Side-chain swaps in an antibody Fv directed at a bacterial DUF968 protein

The target is a bacterial DUF968 domain-containing protein with the sequence: MRKADKSHMNRIAEIGCILCDHLGYGRTPAHLHHIREGQGMSQRASNFLVVPLCPEHHQGNSGVHGLGEKGFYTRYKLSELDLLAMTIEKLYDNIR

The starting binder is an antibody Fv with the sequence: VH: EVQLQESGPSLVKPSQTLSLTCSVTGVSITLKTGNWIRKFPGNKFEYMGYISFRGDTNYNPSLKSRISFTRDTSKNQFYLKLNSVTTEDTATYYCAIKKPNIWGAGTTVTVSS VL: DVVMTQSPVSLPVSLGDQASISCRSSQSLVDSYGDIYLHWFLQKPGQSPKLLIYKASNRYSGVPDRFSGSGSGTDFTFKISRVEAEDLGVYFCFQQLQLPLTFGGGTKLEIK

Predicted structure:
Amino acid sequence: MRKADKSHMNRIAEIGCILCDHLGYGRTPAHLHHIREGQGMSQRASNFLVVPLCPEHHQGNSGVHGLGEKGFYTRYKLSELDLLAMTIEKLYDNIR
Amino acid sequence: EVQLQESGPSLVKPSQTLSLTCSVTGVSITLKTGNWIRKFPGNKFEYMGYISFRGDTNYNPSLKSRISFTRDTSKNQFYLKLNSVTTEDTATYYCAIKKPNIWGAGTTVTVSS
Amino acid sequence: DVVMTQSPVSLPVSLGDQASISCRSSQSLVDSYGDIYLHWFLQKPGQSPKLLIYKASNRYSGVPDRFSGSGSGTDFTFKISRVEAEDLGVYFCFQQLQLPLTFGGGTKLEIK
């Protein structure tokens, strides 16, 4: 893993769960979820296409893996790209 | 720090349209859903509805024929219009973001002839 | 609409007392995944509402541990273990399961 990838992923993890932030629950500890933007979920997936999600919103029944893409959109009206946009916006807010 | 502030008239006559502005500082509303809530005398809150960051609106059915929400991302503002007001619309009006957790301090609107 | 019934309406206390507030909903606030959509907030005079407890029992960031929430289904409780002067104001429960979002009638915490 490149030095820049690790630096980016660490900064994203420091944001906390982006969905909890969106829902107004404050900062919660987060894991990193790789977005399925490209073909195949391989080692070639970019480490810059990550969003921070708490365990519940990542792997839990109300999360992206538990609900699947359609279920997640139905429940939250958010796509993975929406989460990425929110993550990038938050990253810029934290830098300032 | 994120701050919301409601602004508009404090006195509106019956049958007129109430127009309020929610000004947001400290965060861009580009990816935020805006909520409107009002509190009547006697501590009774009523959720009025939301406008999503995509522009989708959801209005409380009790108000659906009379209200509309808009937003302007270049000014970082949400807007409320409530038509045909009566004295029963006298309340403190709040805007809020984050579903909702971050609220403005509210603006009191009196509807009186 | 989901009806939220909050009691008591007024809760006079001495500083250092425990305070307990009840909130009941006309239907379950637990979704099919077990998430509880009941929240508590405080509004002090002239101030914006402040979230204290989310999803029935989770303290919002920066909220002191003397504040707690419990309950599930339709019956919920909010407690302050030792009331301080800064805790005075009106407490509200609020449900986020169904639109329109609905609120309890409030409990005014005041000094005896």
């Amino acid at each position: 893993m490149r030095k820049a990838d690790k630096s980016h992923m660490n900064r994203i993890a420091e944001i906390g769960c982006i969905l909890c932030d969106h829902l107004g629950y404050g900062r919660t500890p987060a894991h990193l979820h790789h977005i399925r933007e490209g073909q195949g979920m391989s080692q070639r997936a970019s480490n810059f296409l990550v969003v921070p999600l708490c365990p519940e919103h990542h792997q839990g029944n109300s999360g992206v893996h538990g609900l699947g893409e359609k279920g997640f959109y139905t429940r939250y009206k958010l796509s993975e790209l929406d989460l990425l946009a929110m993550t990038i916006e938050k990253l810029y807010d934290n830098i300032r | 720090e994120v701050q919301l502030q409601e602004s508009g008239p404090s006195l509106v006559k019956p049958s007129q349209t109430l127009s309020l502005t929610c000004s947001v500082t400290g965060v861009s509303i580009t990816l935020k859903t805006g909520n409107w809530i009002r509190k009547f005398p006697g501590n009774k809150f009523e959720y009025m509805g939301y406008i999503s960051f995509r522009g989708d609106t959801n209005y409380n059915p009790s108000l659906k024929s009379r209200i509309s929400f808009t937003r302007d991302t270049s000014k970082n503002q949400f807007y409320l219009k409530l038509n045909s007001v009566t004295t029963e619309d006298t309340a403190t009006y709040y805007c809020a973001i984050k579903k909702p957790n971050i609220w403005g301090a509210g603006t009191t609107v009196t509807v009186s002839s | 609409d989901v009806v939220m019934t909050q009691s008591p309406v007024s809760l006079p206390v001495s500083l250092g007392d425990q305070a307990s507030i009840s909130c009941r909903s006309s239907q379950s606030l637990v979704d099919s995944y077990g998430d509880i959509y009941l929240h508590w907030f405080l509004q002090k005079p002239g101030q914006s509402p402040k979230l204290l407890i989310y999803k029935a029992s989770n303290r919002y960031s920066g909220v002191p541990d003397r504040f707690s929430g419990s309950g599930s289904g339709t019956d919920f409780t909010f407690k302050i273990s030792r009331v301080e002067a800064e805790d005075l104001g009106v407490y509200f429960c609020f449900q986020q399961l169904q639109l329109p979002l609905t609120f309890g009638g409030g409990t005014k915490l005041e000094i005896k």

Binder residues are marked HC for the heavy chain or LC for the light chain, and numbering is sequential along each chain rather than by an antibody scheme. Structures and outcomes alike are computed predictions, not assay measurements.

The site spans helices and loops of the target. CDR-H1 and CDR-H2 meet a nonpolar patch of target Leu78, Ala85 and Met86, together with the acidic Asp82 and Glu89. CDR-H3 lies against target Asp21, Leu23 and Gly24. The light chain covers target Tyr25, Gly26, Glu56, Leu67 and Arg75. Each step makes one swap in the current lead, initially the starting Fv, and is judged against it.

Step 1, HC Phe53→Asn in CDR-H2, is predicted to impair binding. The phenyl ring rests against target Leu78, Asp82 and Met86, whereas the Asn variant cannot be placed on the target with confidence. A small polar amide is probably a poor substitute for a ring on this largely nonpolar surface. The starting Fv remains the current lead.

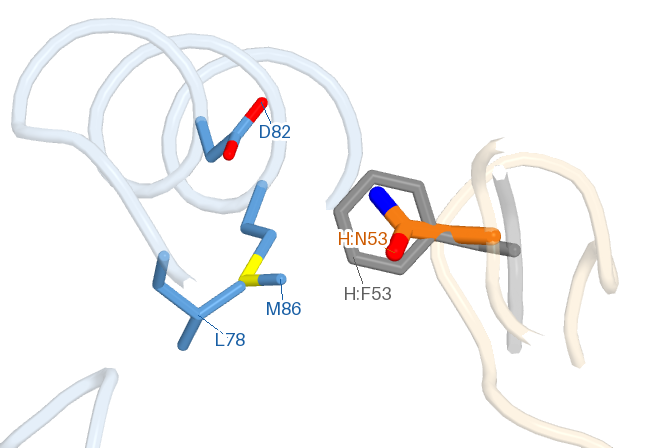
HC Phe53→Asn beside target Leu78, Asp82 and Met86, with the old side chain in gray, the new one in orange and target residues in blue. Each close-up shows one of several predicted models, with close polar atoms joined by dashes; the text counts only contacts that most of the models share.

In step 2 the swap is HC Arg54→Trp, and computed binding goes down sharply. This CDR-H2 arginine forms a salt bridge with target Asp82 and a hydrogen bond to the backbone of target Lys77. With Trp, no reliable arrangement of the complex emerges. A rigid, neutral indole presumably cannot reproduce what the charged tip of Arg does here, and Arg stays.

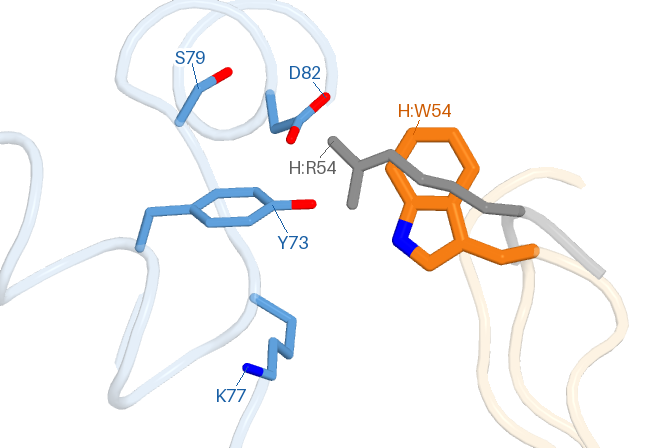
HC Arg54→Trp, shown with target Tyr73, Lys77, Ser79 and Asp82.

Step 3 introduces HC Lys99→Phe in CDR-H3, which is expected to help. Lys lies against target Leu23, while Phe only grazes it, so the contacts do not explain the gain. One possibility is that an uncharged side chain is easier to accommodate beside a leucine. The swap is carried forward in the current lead.

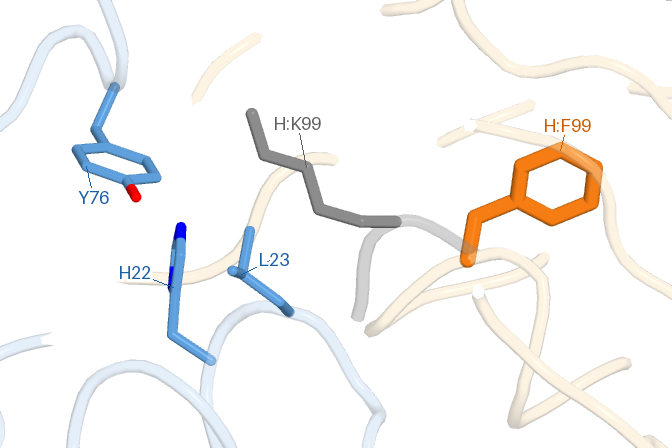
HC Lys99→Phe, shown with target His22, Leu23 and Tyr76.

For HC Leu31→Ala in step 4, the predicted effect is strongly negative. From CDR-H1, Leu makes nonpolar contact with target Ala85 and Met86, and the Ala variant has no dependable binding geometry. Since Ala is also nonpolar, the loss suggests that reach matters: a methyl group is probably too short to cover this face of the helix. Leu is retained.

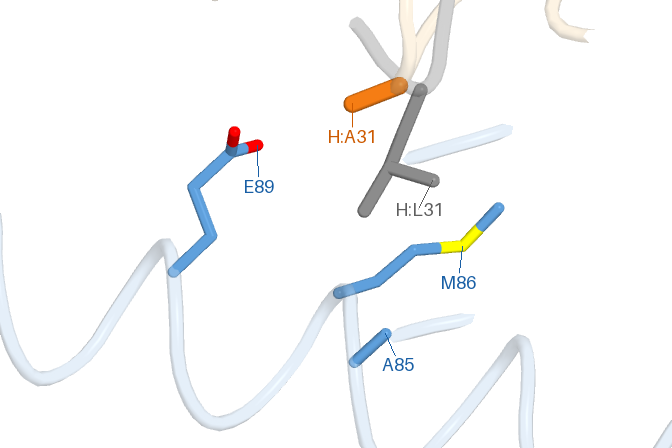
HC Leu31→Ala laid onto the earlier design's pose, with target Ala85, Met86 and Glu89.

Step 5, HC Phe53→Arg, is predicted to impair binding severely. The swap removes the ring that covers target Leu78, Asp82 and Met86, and leaves the position of the Fv uncertain. Arg could in principle pair with target Asp82, but the Asn and Arg results together suggest that this position needs nonpolar surface more than a polar partner for the acid. Phe stays.

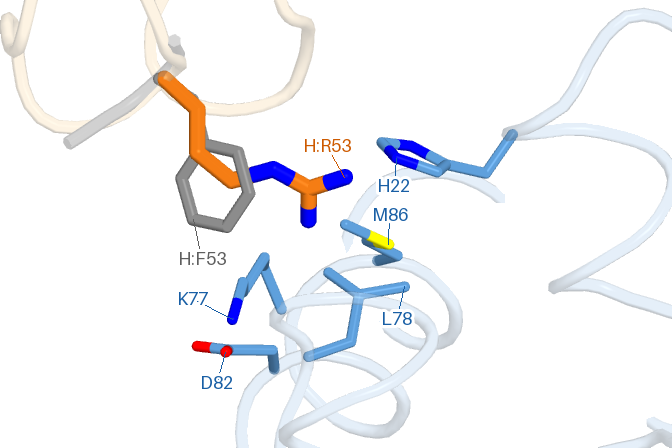
HC Phe53→Arg laid onto the earlier design's pose, with target His22, Lys77, Leu78, Asp82 and Met86.

With LC Lys55→Pro in step 6, computed binding goes down steeply. In the current lead this CDR-L2 lysine lies along target Tyr25 and forms a salt bridge with target Glu56. The variant yields no trustworthy complex and is discarded. Pro has neither the length nor the charge of Lys and also constrains the backbone, so any of these could be responsible.

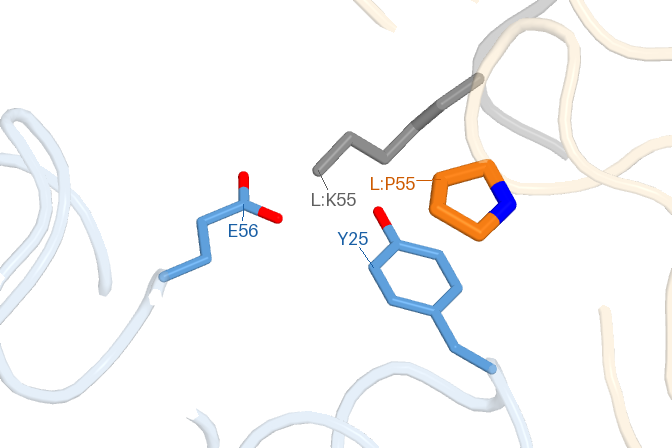
LC Lys55→Pro laid onto the earlier design's pose, with target Tyr25 and Glu56.

Step 7 makes LC Tyr33→Asp in CDR-L1, which is expected to hurt greatly. The Tyr ring sits against target Leu67 and Arg75, while the contacts of Asp cannot be assigned reliably. An acid near an arginine may look attractive, but LC Asp31 and LC Asp35 already pair with it. Another carboxylate probably crowds like charges while giving up aromatic packing. Tyr is kept.

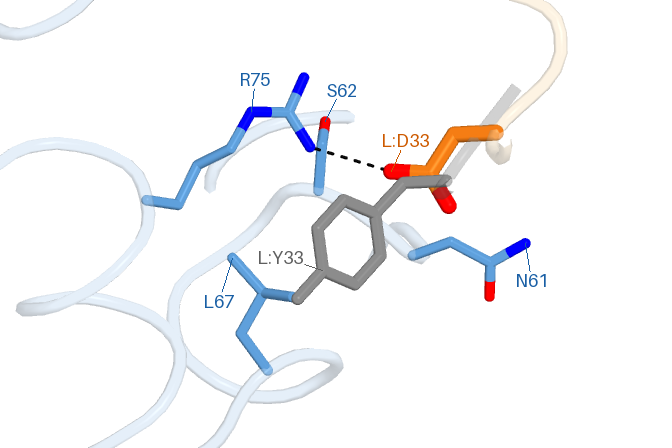
LC Tyr33→Asp, shown with target Asn61, Ser62, Leu67 and Arg75.

In step 8, the framework swap LC Tyr54→Phe leaves computed binding essentially unchanged. Either ring rests on target Tyr25, which suggests that the aromatic surface makes the contact and the hydroxyl adds little. With no gain, the current lead keeps Tyr.

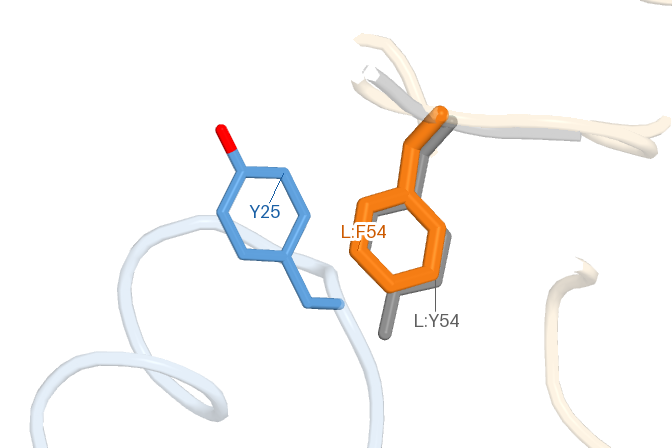
LC Tyr54→Phe, shown with target Tyr25.

Step 9 is HC Lys32→Asn in CDR-H1, and its predicted effect is negative. Lys forms a salt bridge with target Glu89, which the shorter, neutral Asn scarcely reaches. The contact between HC Phe53 and target Met86 also disappears, so the charge pair may help to seat the neighbouring nonpolar patch. The swap is dropped.

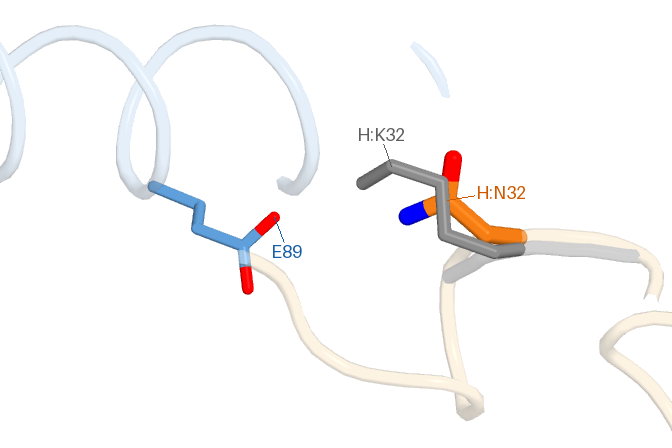
HC Lys32→Asn, shown with target Glu89.

HC Arg54→Asp, in step 10, is expected to hurt. Where Arg engages target Asp82 and the backbone of target Lys77, Asp makes no persistent contact with the target. A carboxylate cannot donate a hydrogen bond or form a salt bridge with another acid, which plausibly accounts for the loss. The current lead is unchanged.

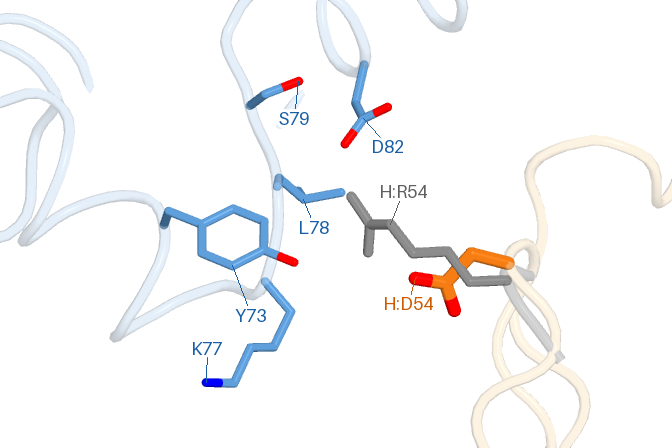
HC Arg54→Asp, shown with target Tyr73, Lys77, Leu78, Ser79 and Asp82.

Step 11, HC Thr33→Asp in CDR-H1, is predicted to improve binding. Thr has no lasting contact with the target, and Asp just brushes target His22. A carboxylate can interact favourably with histidine, but so marginal a contact is at most a tentative explanation. HC Asp33 joins HC Phe99 in the current lead.

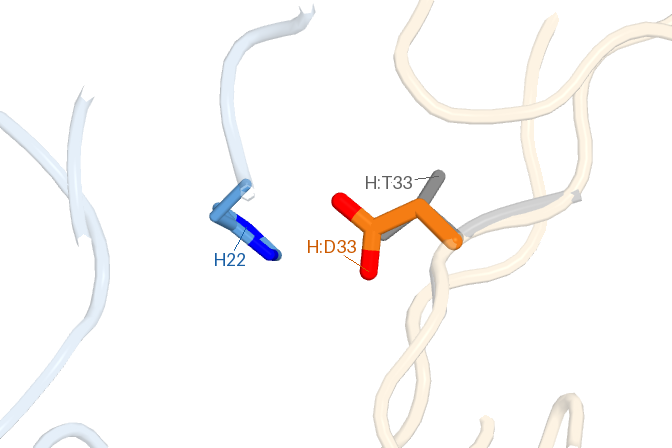
HC Thr33→Asp, shown with target His22.

In step 12 the swap is LC Asp31→Asn, and the predicted effect is strongly negative. This CDR-L1 aspartate forms a salt bridge with target Arg75, and with Asn the Fv has no well-defined placement. The two side chains are nearly the same size and shape, so the negative charge is probably what counts. Asp is retained.

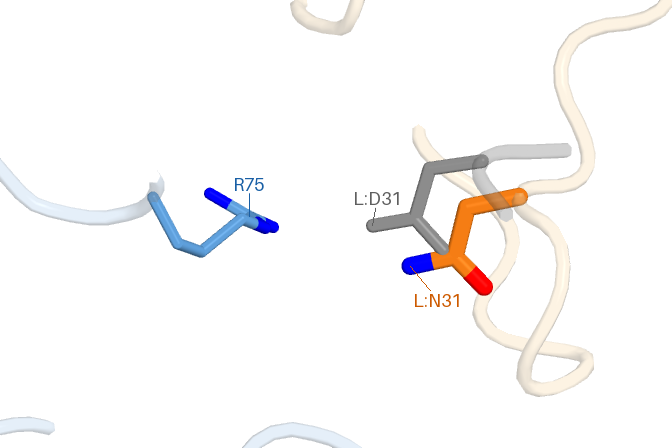
LC Asp31→Asn laid onto the earlier design's pose, with target Arg75.

With HC Arg54→Ser in step 13, computed binding goes down by a wide margin. Ser is short and neutral, unlikely to replace the bonds from Arg to target Asp82 and the target Lys77 backbone, and the modelled complex is unreliable. Bulky, acidic and small replacements all fall short, which points to a need for arginine's reach and charge, so Arg stays. The contacts do not explain why Asp costs less than Trp or Ser.

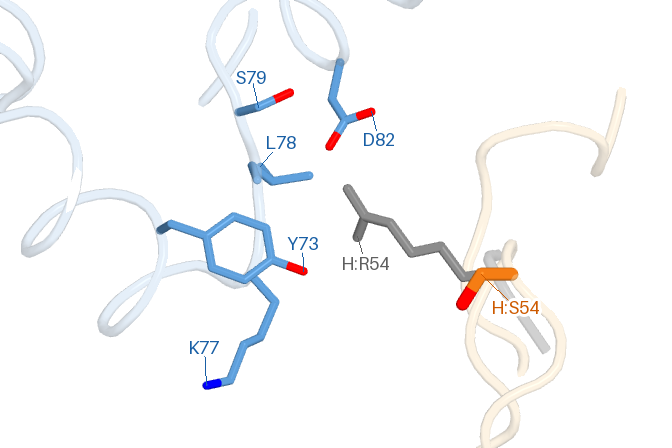
HC Arg54→Ser laid onto the earlier design's pose, with target Tyr73, Lys77, Leu78, Ser79 and Asp82.

Step 14 makes LC Tyr37→Phe in CDR-L1, and computed binding goes up. Tyr forms a hydrogen bond with target Arg75, whereas Phe makes only glancing contact with it, so the contacts alone do not account for the result. Perhaps the hydroxyl, beside an arginine already paired with LC Asp31 and LC Asp35, does not repay the cost of shedding its water. The current lead takes on LC Phe37.

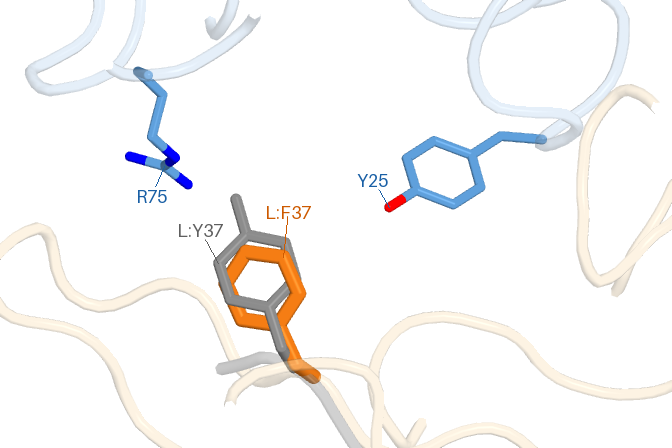
LC Tyr37→Phe, shown with target Tyr25 and Arg75.

For LC Ser32→Lys in step 15, the predicted effect is roughly neutral. Although this CDR-L1 position lies between residues that engage target Arg75, neither Ser nor Lys holds a contact with the target. The added charge presumably faces solvent, and the swap is not adopted.

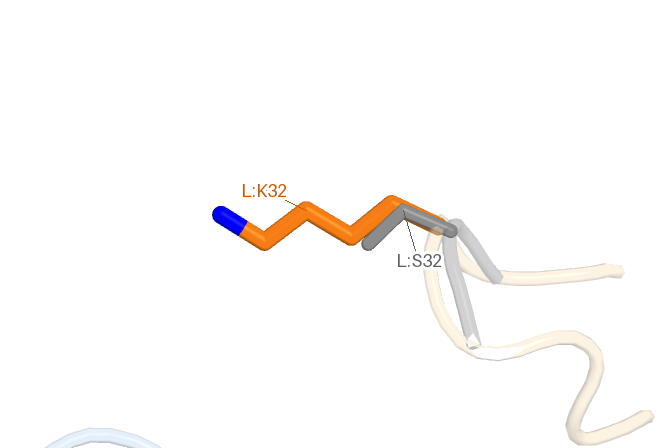
LC Ser32→Lys, with no target residue close enough to be drawn.

Step 16, HC Ser52→Asp in CDR-H2, is expected to make little difference. The position adjoins HC Phe53, yet neither side chain engages the target consistently. Belonging to a binding loop does not appear to make a residue important in itself, and the current lead keeps Ser.

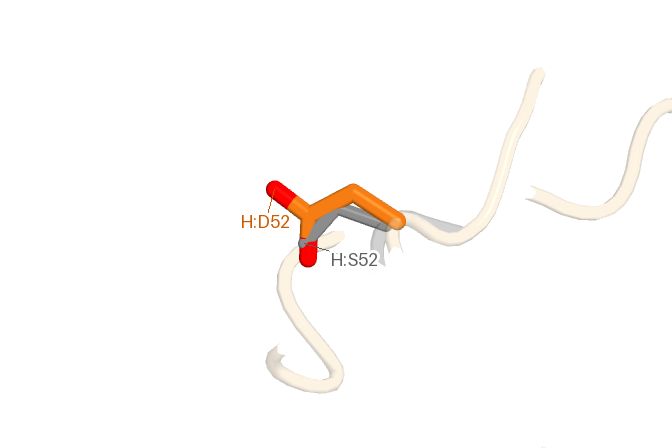
HC Ser52→Asp, with no target residue near enough to appear.

The best design overall is the lead from step 14, which carries HC Lys99→Phe, HC Thr33→Asp and LC Tyr37→Phe. It is predicted to bind far better than the starting Fv, and its interface is modelled with moderate confidence.

Its sequence is: VH: EVQLQESGPSLVKPSQTLSLTCSVTGVSITLKDGNWIRKFPGNKFEYMGYISFRGDTNYNPSLKSRISFTRDTSKNQFYLKLNSVTTEDTATYYCAIKFPNIWGAGTTVTVSS VL: DVVMTQSPVSLPVSLGDQASISCRSSQSLVDSYGDIFLHWFLQKPGQSPKLLIYKASNRYSGVPDRFSGSGSGTDFTFKISRVEAEDLGVYFCFQQLQLPLTFGGGTKLEIK

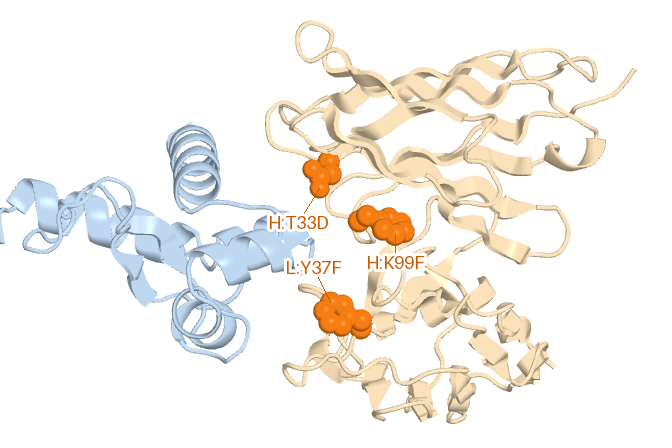
The whole final complex, with the target in pale blue, the binder in pale orange and the side chains that differ from the start as orange spheres.

None of the new side chains makes a firm target contact in this complex, so their benefit may be indirect. Relative to the start, HC Arg54 gains contact with target Tyr73, LC Tyr33 with target Asn61, and LC Asp35 with target Ser62. LC Lys55 still lies on target Tyr25 but no longer pairs with target Glu56. These shifts cannot be assigned to any one swap.

The predictions favour a binder that combines nonpolar packing with matched charges. On the heavy chain, this means large nonpolar side chains, HC Leu31 and HC Phe53, over target Leu78, Ala85 and Met86, with long cations alongside: HC Arg54 for target Asp82 and HC Lys32 for target Glu89. On the light chain, it means an acid at LC 31 and a ring at LC 33 against target Arg75, while LC Lys55 and either Tyr or Phe at LC 54 meet target Tyr25. Where contact is marginal, the predictions prefer Phe at HC 99 and LC 37 and Asp at HC 33, and added charge at LC 32 or HC 52 brings no clear gain. They argue against shortening HC Leu31, placing Pro at LC 55, trading the rings of HC Phe53 or LC Tyr33 for polar or charged groups, and removing the charges of HC Lys32, HC Arg54 or LC Asp31.